Fitting a minibinder to enterobactin synthase component D

A surface that mixes oily side chains with charged ones asks two things of a binder: it must cover the nonpolar groups, and it must compensate any polar group that it deprives of water. Such a site, built from helices and loops, was the problem here. The target was enterobactin synthase component D from Gammaproteobacteria, and the binder had 69 residues. All structures and binding outcomes were computed predictions, and none was measured in an assay.

Target sequence: MALISKKFFSAQTATELTDNIITPAEHERLADCGLAFSLALTLAFSAKESAFKASEIQTDAGFLDYQIISWNKQQVIIHRENEMFAVHWQIKEKIVITLCQHD

Starting binder sequence: MSVEERYAGFSMDELLIIFGSGEEDELSDAERERIFERVLARMPEYSPKMRRDYRAIFRRLQEIRRRAA

Predicted complex (target, then binder):
């Protein structure tokens, strides 16, 4: 079980951390999610941490190897190599909460 | 209790929230770095690439903090 919670990035922090957390392709995909960018990046950061902590396969992978490929109001789908992660998310009181479980 | 001991039980997520908040703390840059590295060392699940990613994020947060001062 990988439950992660994160306080929202400020707009300045989000701008400066973008390339550490997401690829340009992910940046384009997240532009359409309907969330303010600082919140979208916070979600991406939290979701990727949930995914790597839930992974049972030890590989030399970093944040940019976990690719957000889709999202909806209940979850974010992350892909790494041949592994997929469904990361449930919610936002409460300026905190993003993500949970990923691997069967 | 030492400052490092106060943070000894923190997760990496809690630590990045605290150090990335921009709020004043009683710590020097060197103390924050030692605490960060101590917590990072206790995360056996982190791959070498993930450790480099976390270090890059930590370094950027310190730069942001210094510019805000």
């Amino acid at each position: 079980m990988a439950l992660i919670s994160k306080k929202f990035f400020s707009a300045q922090t989000a701008t400066e951390l973008t390339d550490n957390i997401i690829t340009p392709a992910e940046h384009e995909r997240l532009a359409d999610c309907g969330l303010a960018f600082s919140l979208a990046l916070t979600l991406a950061f939290s979701a990727k941490e949930s995914a790597f902590k839930a992974s049972e396969i030890q590989t030399d992978a970093g944040f940019l190897d976990y690719q957000i490929i889709s999202w909806n109001k209940q979850q974010v789908i992350i892909h790494r190599e041949n592994e997929m992660f469904a990361v449930h998310w919610q936002i409460k009181e300026k905190i993003v909460i993500t949970l990923c479980q691997h069967d | 209790m030492s400052v490092e001991e106060r943070y000894a039980g923190f997760s990496m997520d809690e630590l990045l929230i605290i150090f990335g908040s921009g709020e004043e703390d009683e710590l020097s840059d060197a103390e924050r770095e030692r605490i960060f590295e101590r917590v990072l060392a206790r995360m056996p699940e982190y791959s070498p690439k993930m450790r480099r990613d976390y270090r890059a994020i930590f370094r950027r947060l310190q730069e942001i903090r210094r510019r805000a001062a």

The starting binder laid its fourth helix across the target's L17, F45, F52 and F63 and along the loop around D60, while its second helix reached the target's K6 and K7. A script chose mutations in pairs. Each candidate was built on the best design so far, called the reference, and was kept only if it improved on it.

The first candidate changed V to I at position 3 and R to L at position 32. It was predicted to bind about as tightly as the reference. These positions, in the binder's first and third helices, made no steady contact with the target before or after, so the starting design remained the reference.

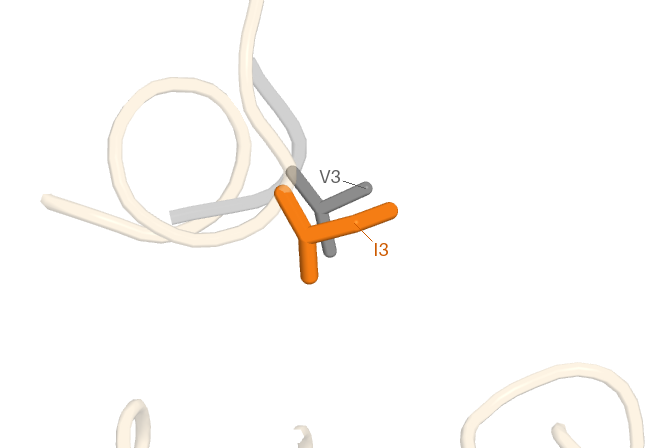
V to I at binder position 3, with the old side chain gray and the new one orange; target residues, blue in these close-ups, are too distant to appear. Here and below, any dashes link polar atoms that lie close in one sampled model; a bond that most other predictions lack is treated as absent in the text.

Swapped into the reference, I to R at position 17 and R to P at position 60 impaired predicted binding. Binder residue 17 stopped touching the target's K7, which shares arginine's positive charge. Binder P60 still met the target's L17 but lost arginine's packing and backbone hydrogen bond with E16. Proline also disrupts helices, so either mutation could have been responsible.

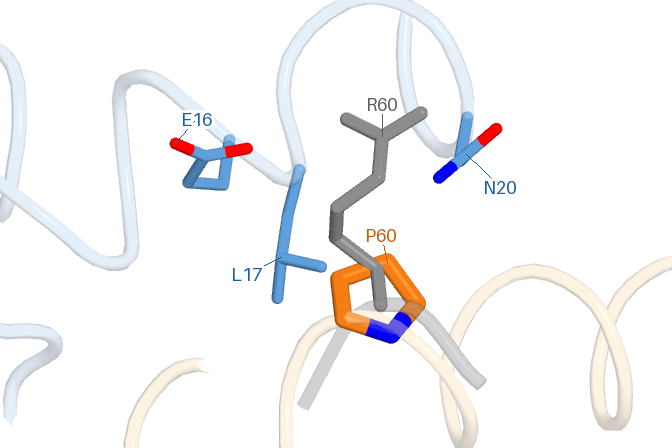
R to P at binder position 60, beside target E16, L17 and N20.

With E to A at position 45 and R to Y at position 60, the next candidate ranked far lower for predicted binding. It could not be placed reliably on the target. The binder's loop residue E45 had only grazed the target's K53, whereas its R60 had engaged E16 and L17. Without a dependable structure, the cause remained open.

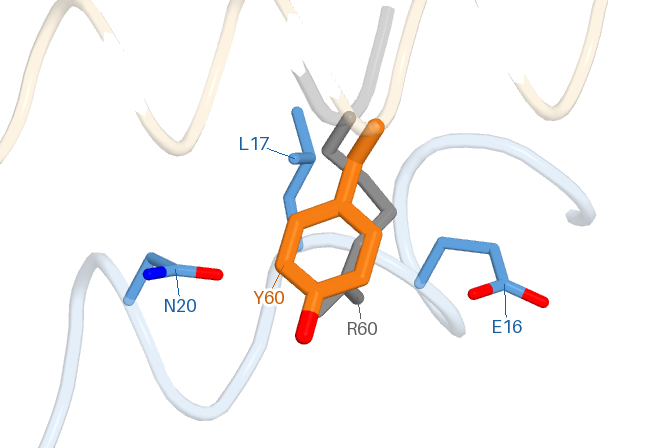
R to Y at binder position 60, near target E16, L17 and N20.

With Y to R at position 46 and R to A at position 65, predicted binding held steady. Binder residue 46, in a loop, moved from the target's F52 to Q58, while residue 65 stayed out of contact. The binder's M43 and S47 took over the packing on F52, perhaps offsetting the loss of S47's hydrogen bonds to the target's D60 and A61.

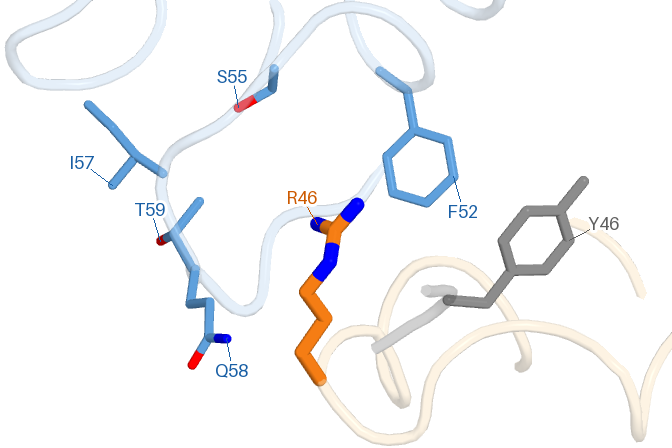
Y to R at binder position 46, near target F52 and Q58, with the old binder laid onto the new pose.

The candidate carrying K to R at position 49 and Y to F at position 54 was expected to bind about as tightly as the reference. Binder R49 reproduced lysine's contacts, including the salt bridge to the target's D65. Binder F54 lacked the hydroxyl that had bonded to the target's E49, but packed on F45 as well as F63. That hydrogen bond appeared dispensable when a nonpolar ring remained.

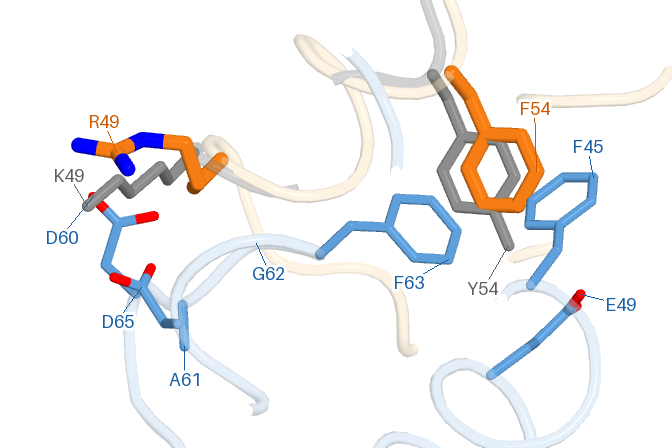
K to R at binder position 49 and Y to F at position 54, among target F45, E49, D60, F63 and D65.

Introducing A to V at position 56 and R to Y at position 60 impaired modelled binding. Binder V56 only brushed the target's L17 and N20. Binder Y60 packed on E16 and L17, but without arginine's hydrogen bond to the E16 backbone, and the binder's I57 lost touch with the target's N20. Both candidates containing this tyrosine had fallen behind, though neither tested it alone.

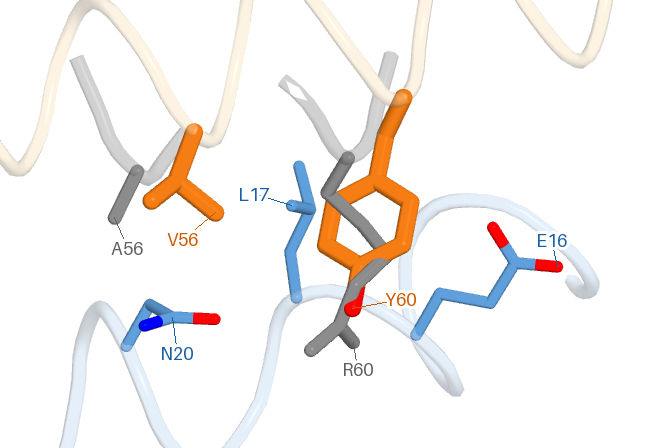
R to Y at binder position 60 and A to V at position 56, beside target E16, L17 and N20.

Compared with the reference, D to Y at position 53 with L to Y at position 61 ranked far lower for predicted binding. No trustworthy complex emerged. The binder's D53 had hydrogen bonded to the backbone of target F63, and its L61 had rested on target L17. Two bulky rings on this face of the fourth helix may have prevented it from seating.

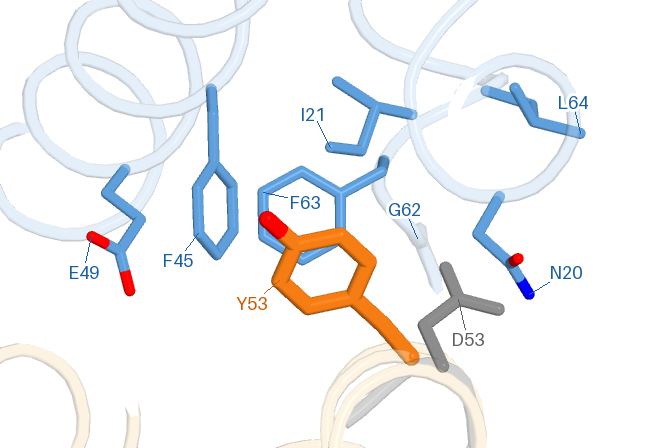
D to Y at binder position 53, laid onto the earlier design's pose near target G62 and F63.

With K to E at position 49 and Y to N at position 54, predicted binding weakened greatly. Again the binder's placement was uncertain. The glutamate put a negative charge where lysine had lain by the target's acidic D60 and D65, and the asparagine removed a ring that had packed on the target's F63. Repulsion and lost packing were both plausible causes.

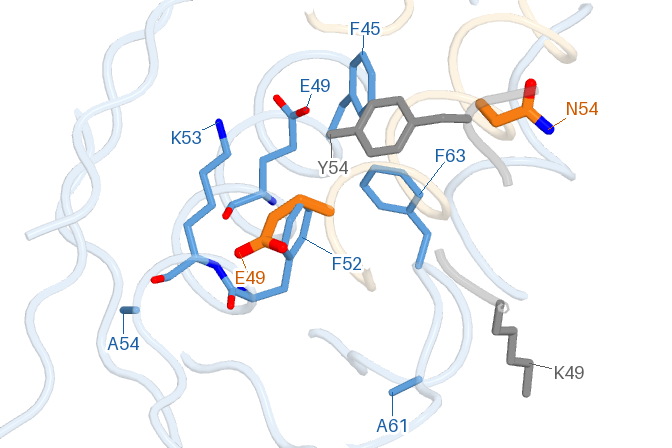
K to E at binder position 49 and Y to N at position 54, laid onto the earlier design's pose near target F45, E49, F52 and F63.

A candidate with S to V at position 47 and R to H at position 60 was predicted to bind about as tightly as the reference. Binder V47 still packed on the target's D60 but lost serine's hydrogen bonds. Binder H60, unlike proline or tyrosine, preserved the bond to the target's E16 backbone, and it added bonds to E16 and N20. This suggested that hydrogen bonding mattered more at position 60 than a full positive charge.

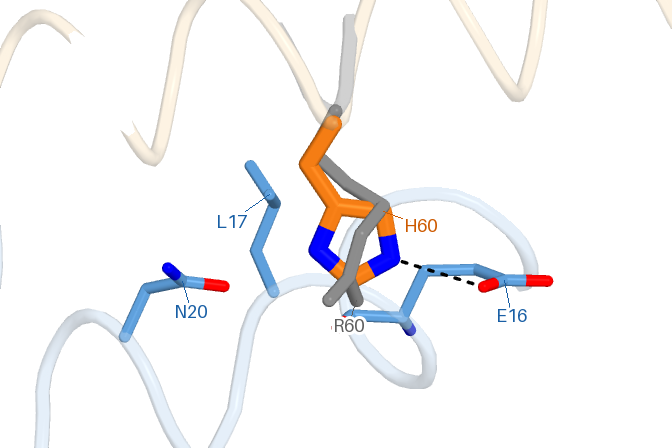
R to H at binder position 60, beside target E16, L17 and N20.

Swapped into the reference, I to L at position 18 and A to D at position 56 greatly boosted predicted binding. Their own contacts did not explain why: binder L18 only skimmed the target's K7, and binder D56, like the alanine before it, hardly reached N20. The gains lay elsewhere in the second helix, where the binder's I17 now packed on the target's F8 and T42, and its G20 bonded backbone to backbone with the target's S10. The helix had probably settled more favorably, despite losing the salt bridge from binder D13 to target K6. Neither mutation could be credited separately, and both passed into the new reference.

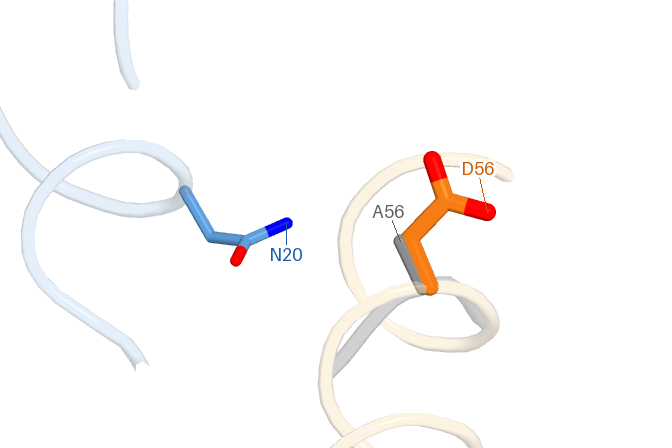
A to D at binder position 56, near target N20.

Against this reference, S to Y at position 47 with I to L at position 64 ranked lower for predicted binding. Binder Y47 packed on the target's F52 in place of serine's contacts with D60 and A61, and binder residue 64 moved from the target's E16 to Q12 and T13. The whole binder shifted, and its D13 and L16 came off the target's F45. That loss may have outweighed new contacts, including a salt bridge from binder D13 to target K53.

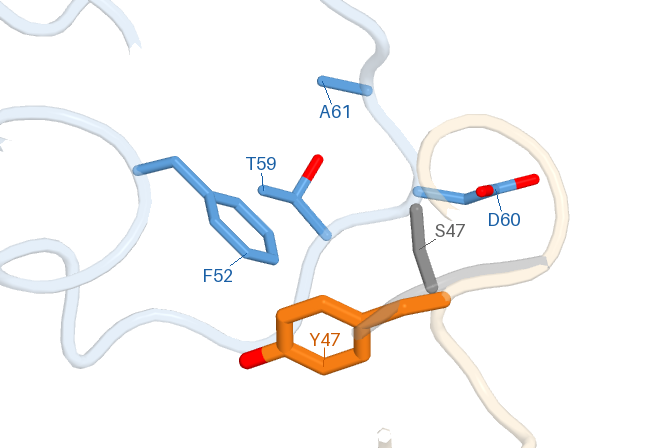
S to Y at binder position 47, near target F52, D60 and A61.

With K to H at position 49 and L to I at position 61, predicted binding improved. Binder H49 kept lysine's hold on the target's D60, A61 and G62, but exchanged the salt bridge to D65 for a hydrogen bond to the G62 backbone. Binder I61 packed on the target's L17 as leucine had. The binder's M43 and S47 also replaced its Y46 against the target's F52. A closer fit to the loop was a possible explanation, although the mutations were not separated. This candidate became the reference.

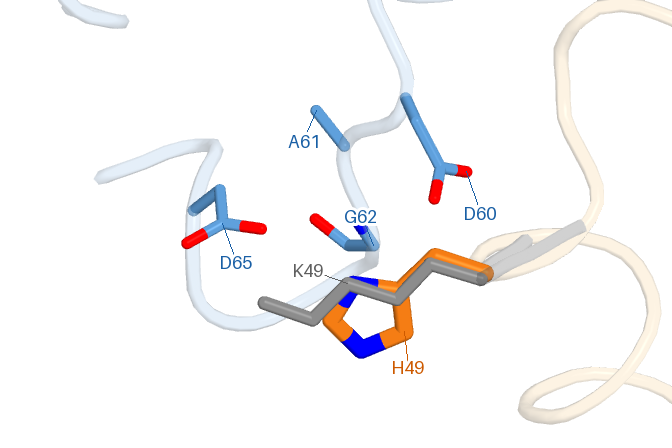
K to H at binder position 49, beside target D60, A61, G62 and D65.

The candidate bearing P to K at position 44 and Y to H at position 54 was expected to bind far less tightly than the reference. It found no convincing position on the target. The binder's P44 had scarcely met the target's F52, though it may have stiffened its own loop. Binder Y54 had packed on the target's F45 and F63 and bonded to E49, and histidine's smaller, more polar ring may have filled that space poorly.

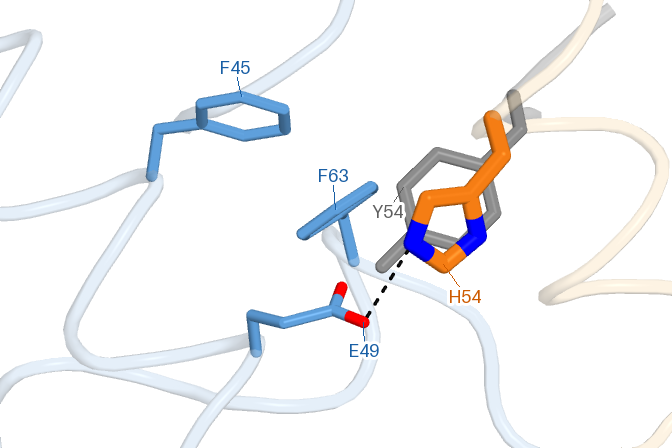
Y to H at binder position 54, near target F45, E49 and F63.

Substituting I to M at position 17 and Y to I at position 54 impaired computed binding. Binder M17 retained the target's F9, T42 and F45 and reached S46, but gave up K7 and F8. Binder I54 touched F63 while losing F45 and the bond to the target's E49. Together with the earlier variants, this suggested that position 54 suited a large, mostly nonpolar aromatic ring, though methionine may have shared the blame.

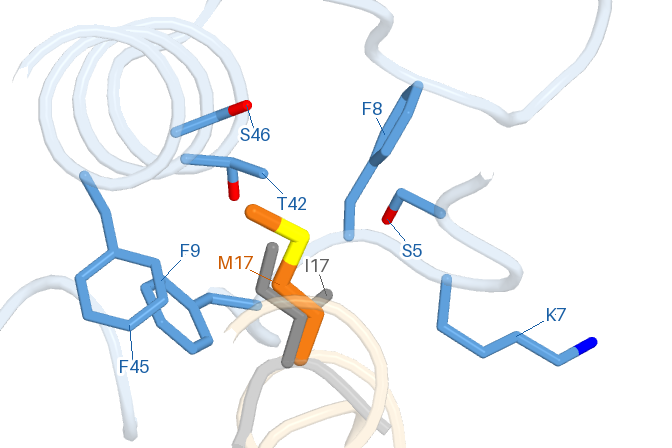
I to M at binder position 17, among target K7, F8, F9, T42, F45 and S46.

Set beside the reference, S to E at position 21 with P to K at position 48 ranked far lower for predicted binding. Binder E21 gained a hydrogen bond to the target's S10 backbone, where serine had made only glancing contact. Binder K48 bonded through its backbone to the target's D60, on which proline had packed. However, the binder's D13 lost its contact with target F45 and its bonds to S46 and E49, suggesting that the second helix had been unsettled.

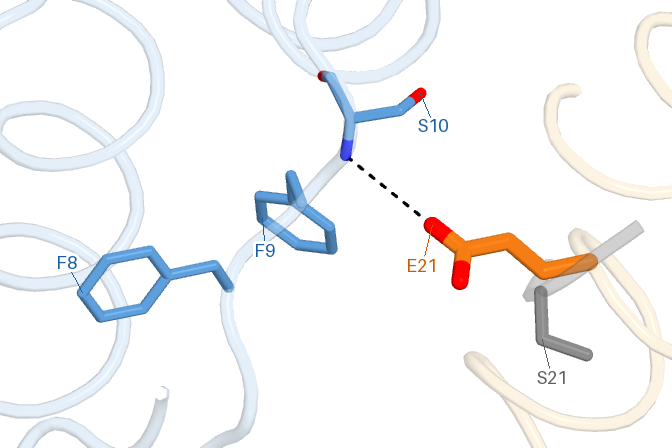
S to E at binder position 21, near target F8, F9 and S10, with the old binder laid onto the new pose.

With E to Q at position 23 and D to L at position 53, modelled binding weakened sharply. Binder Q23, in a loop, lost glutamate's hydrogen bond to the target's K6 backbone. Binder L53 packed on the target's G62 and F63, but its side chain could not accept a hydrogen bond from the F63 backbone. As with tyrosine earlier, a larger, oilier residue may have left that backbone group without a partner.

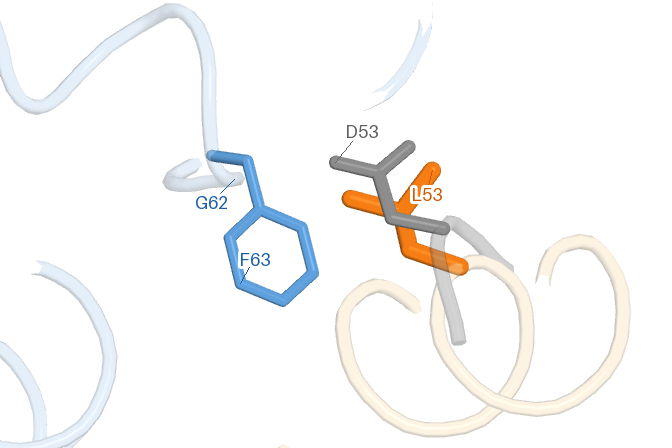
D to L at binder position 53, against target G62 and F63.

A candidate combining L to F at position 16 with I to Q at position 57 was predicted to bind far less tightly than the reference. Its position on the target could not be determined with confidence. The binder's L16 had packed on target F45, and its I57 had nestled among target L17, N20, F45 and F63. A polar amide in this largely oily hollow, or crowding by the new ring, could have accounted for the decline.

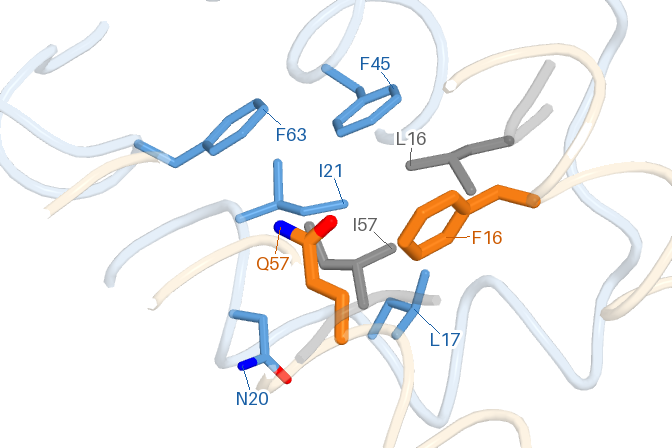
I to Q at binder position 57 and L to F at position 16, near target L17, N20, F45 and F63.

Placed in the reference, D to K at position 13 and G to S at position 20 impaired predicted binding. Binder K13 removed a negative charge close to the target's E49, kept the bonds to S46 and E49, and added one to the V96 backbone. Binder S20, however, lost glycine's backbone bonds to the target's S10 and T13, and the binder's L16 and I17 left the target's F45. Even a small side chain at position 20 may have blocked close approach, masking any benefit of the charge reversal.

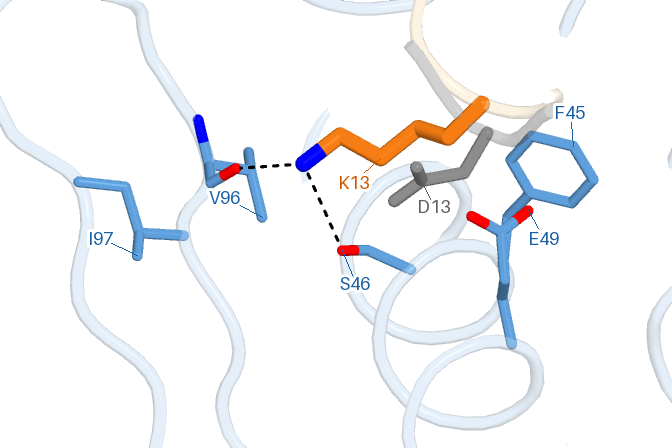
D to K at binder position 13, near target F45, S46, E49 and V96.

The best design overall therefore carried I to L at position 18, K to H at position 49, A to D at position 56 and L to I at position 61. It was predicted to bind far better than the starting design, with a confidently modelled interface.

Final binder sequence: MSVEERYAGFSMDELLILFGSGEEDELSDAERERIFERVLARMPEYSPHMRRDYRDIFRRIQEIRRRAA

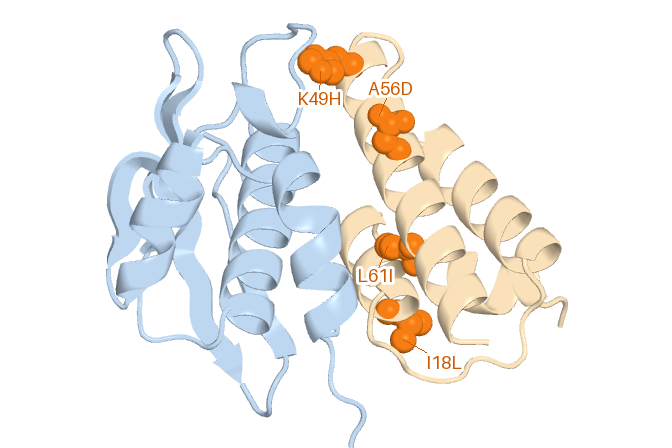
The final complex, with the target pale blue, the binder pale orange and the side chains that differ from the start shown as orange spheres.

The predictions favored a binder that covered the target's nonpolar patch with two helices, although paired mutations left each individual preference an inference. On the fourth helix, this meant Y or F at binder position 54 against target F45 and F63, aliphatic residues at 57 and 61 against target L17, and M50 against target F52. On the second helix, it meant L16 and I17 against target F45, with I17 also reaching F8 and F9, and a glycine at 20 lying close to target S10.

Around that core, the predictions favored hydrogen bonds to the target's backbone: binder D53 to F63, H49 to G62, and R or H at 60 to E16. Binder L18 and D56 were favored as a pair despite their faint contacts. The changes to avoid were bulky residues at binder position 53, smaller or more polar ones at 54, a polar one at 57, an acid at 49, and proline or tyrosine at 60. New polar contacts did not rescue predicted binding in candidates whose second helix lost packing on the target's F45.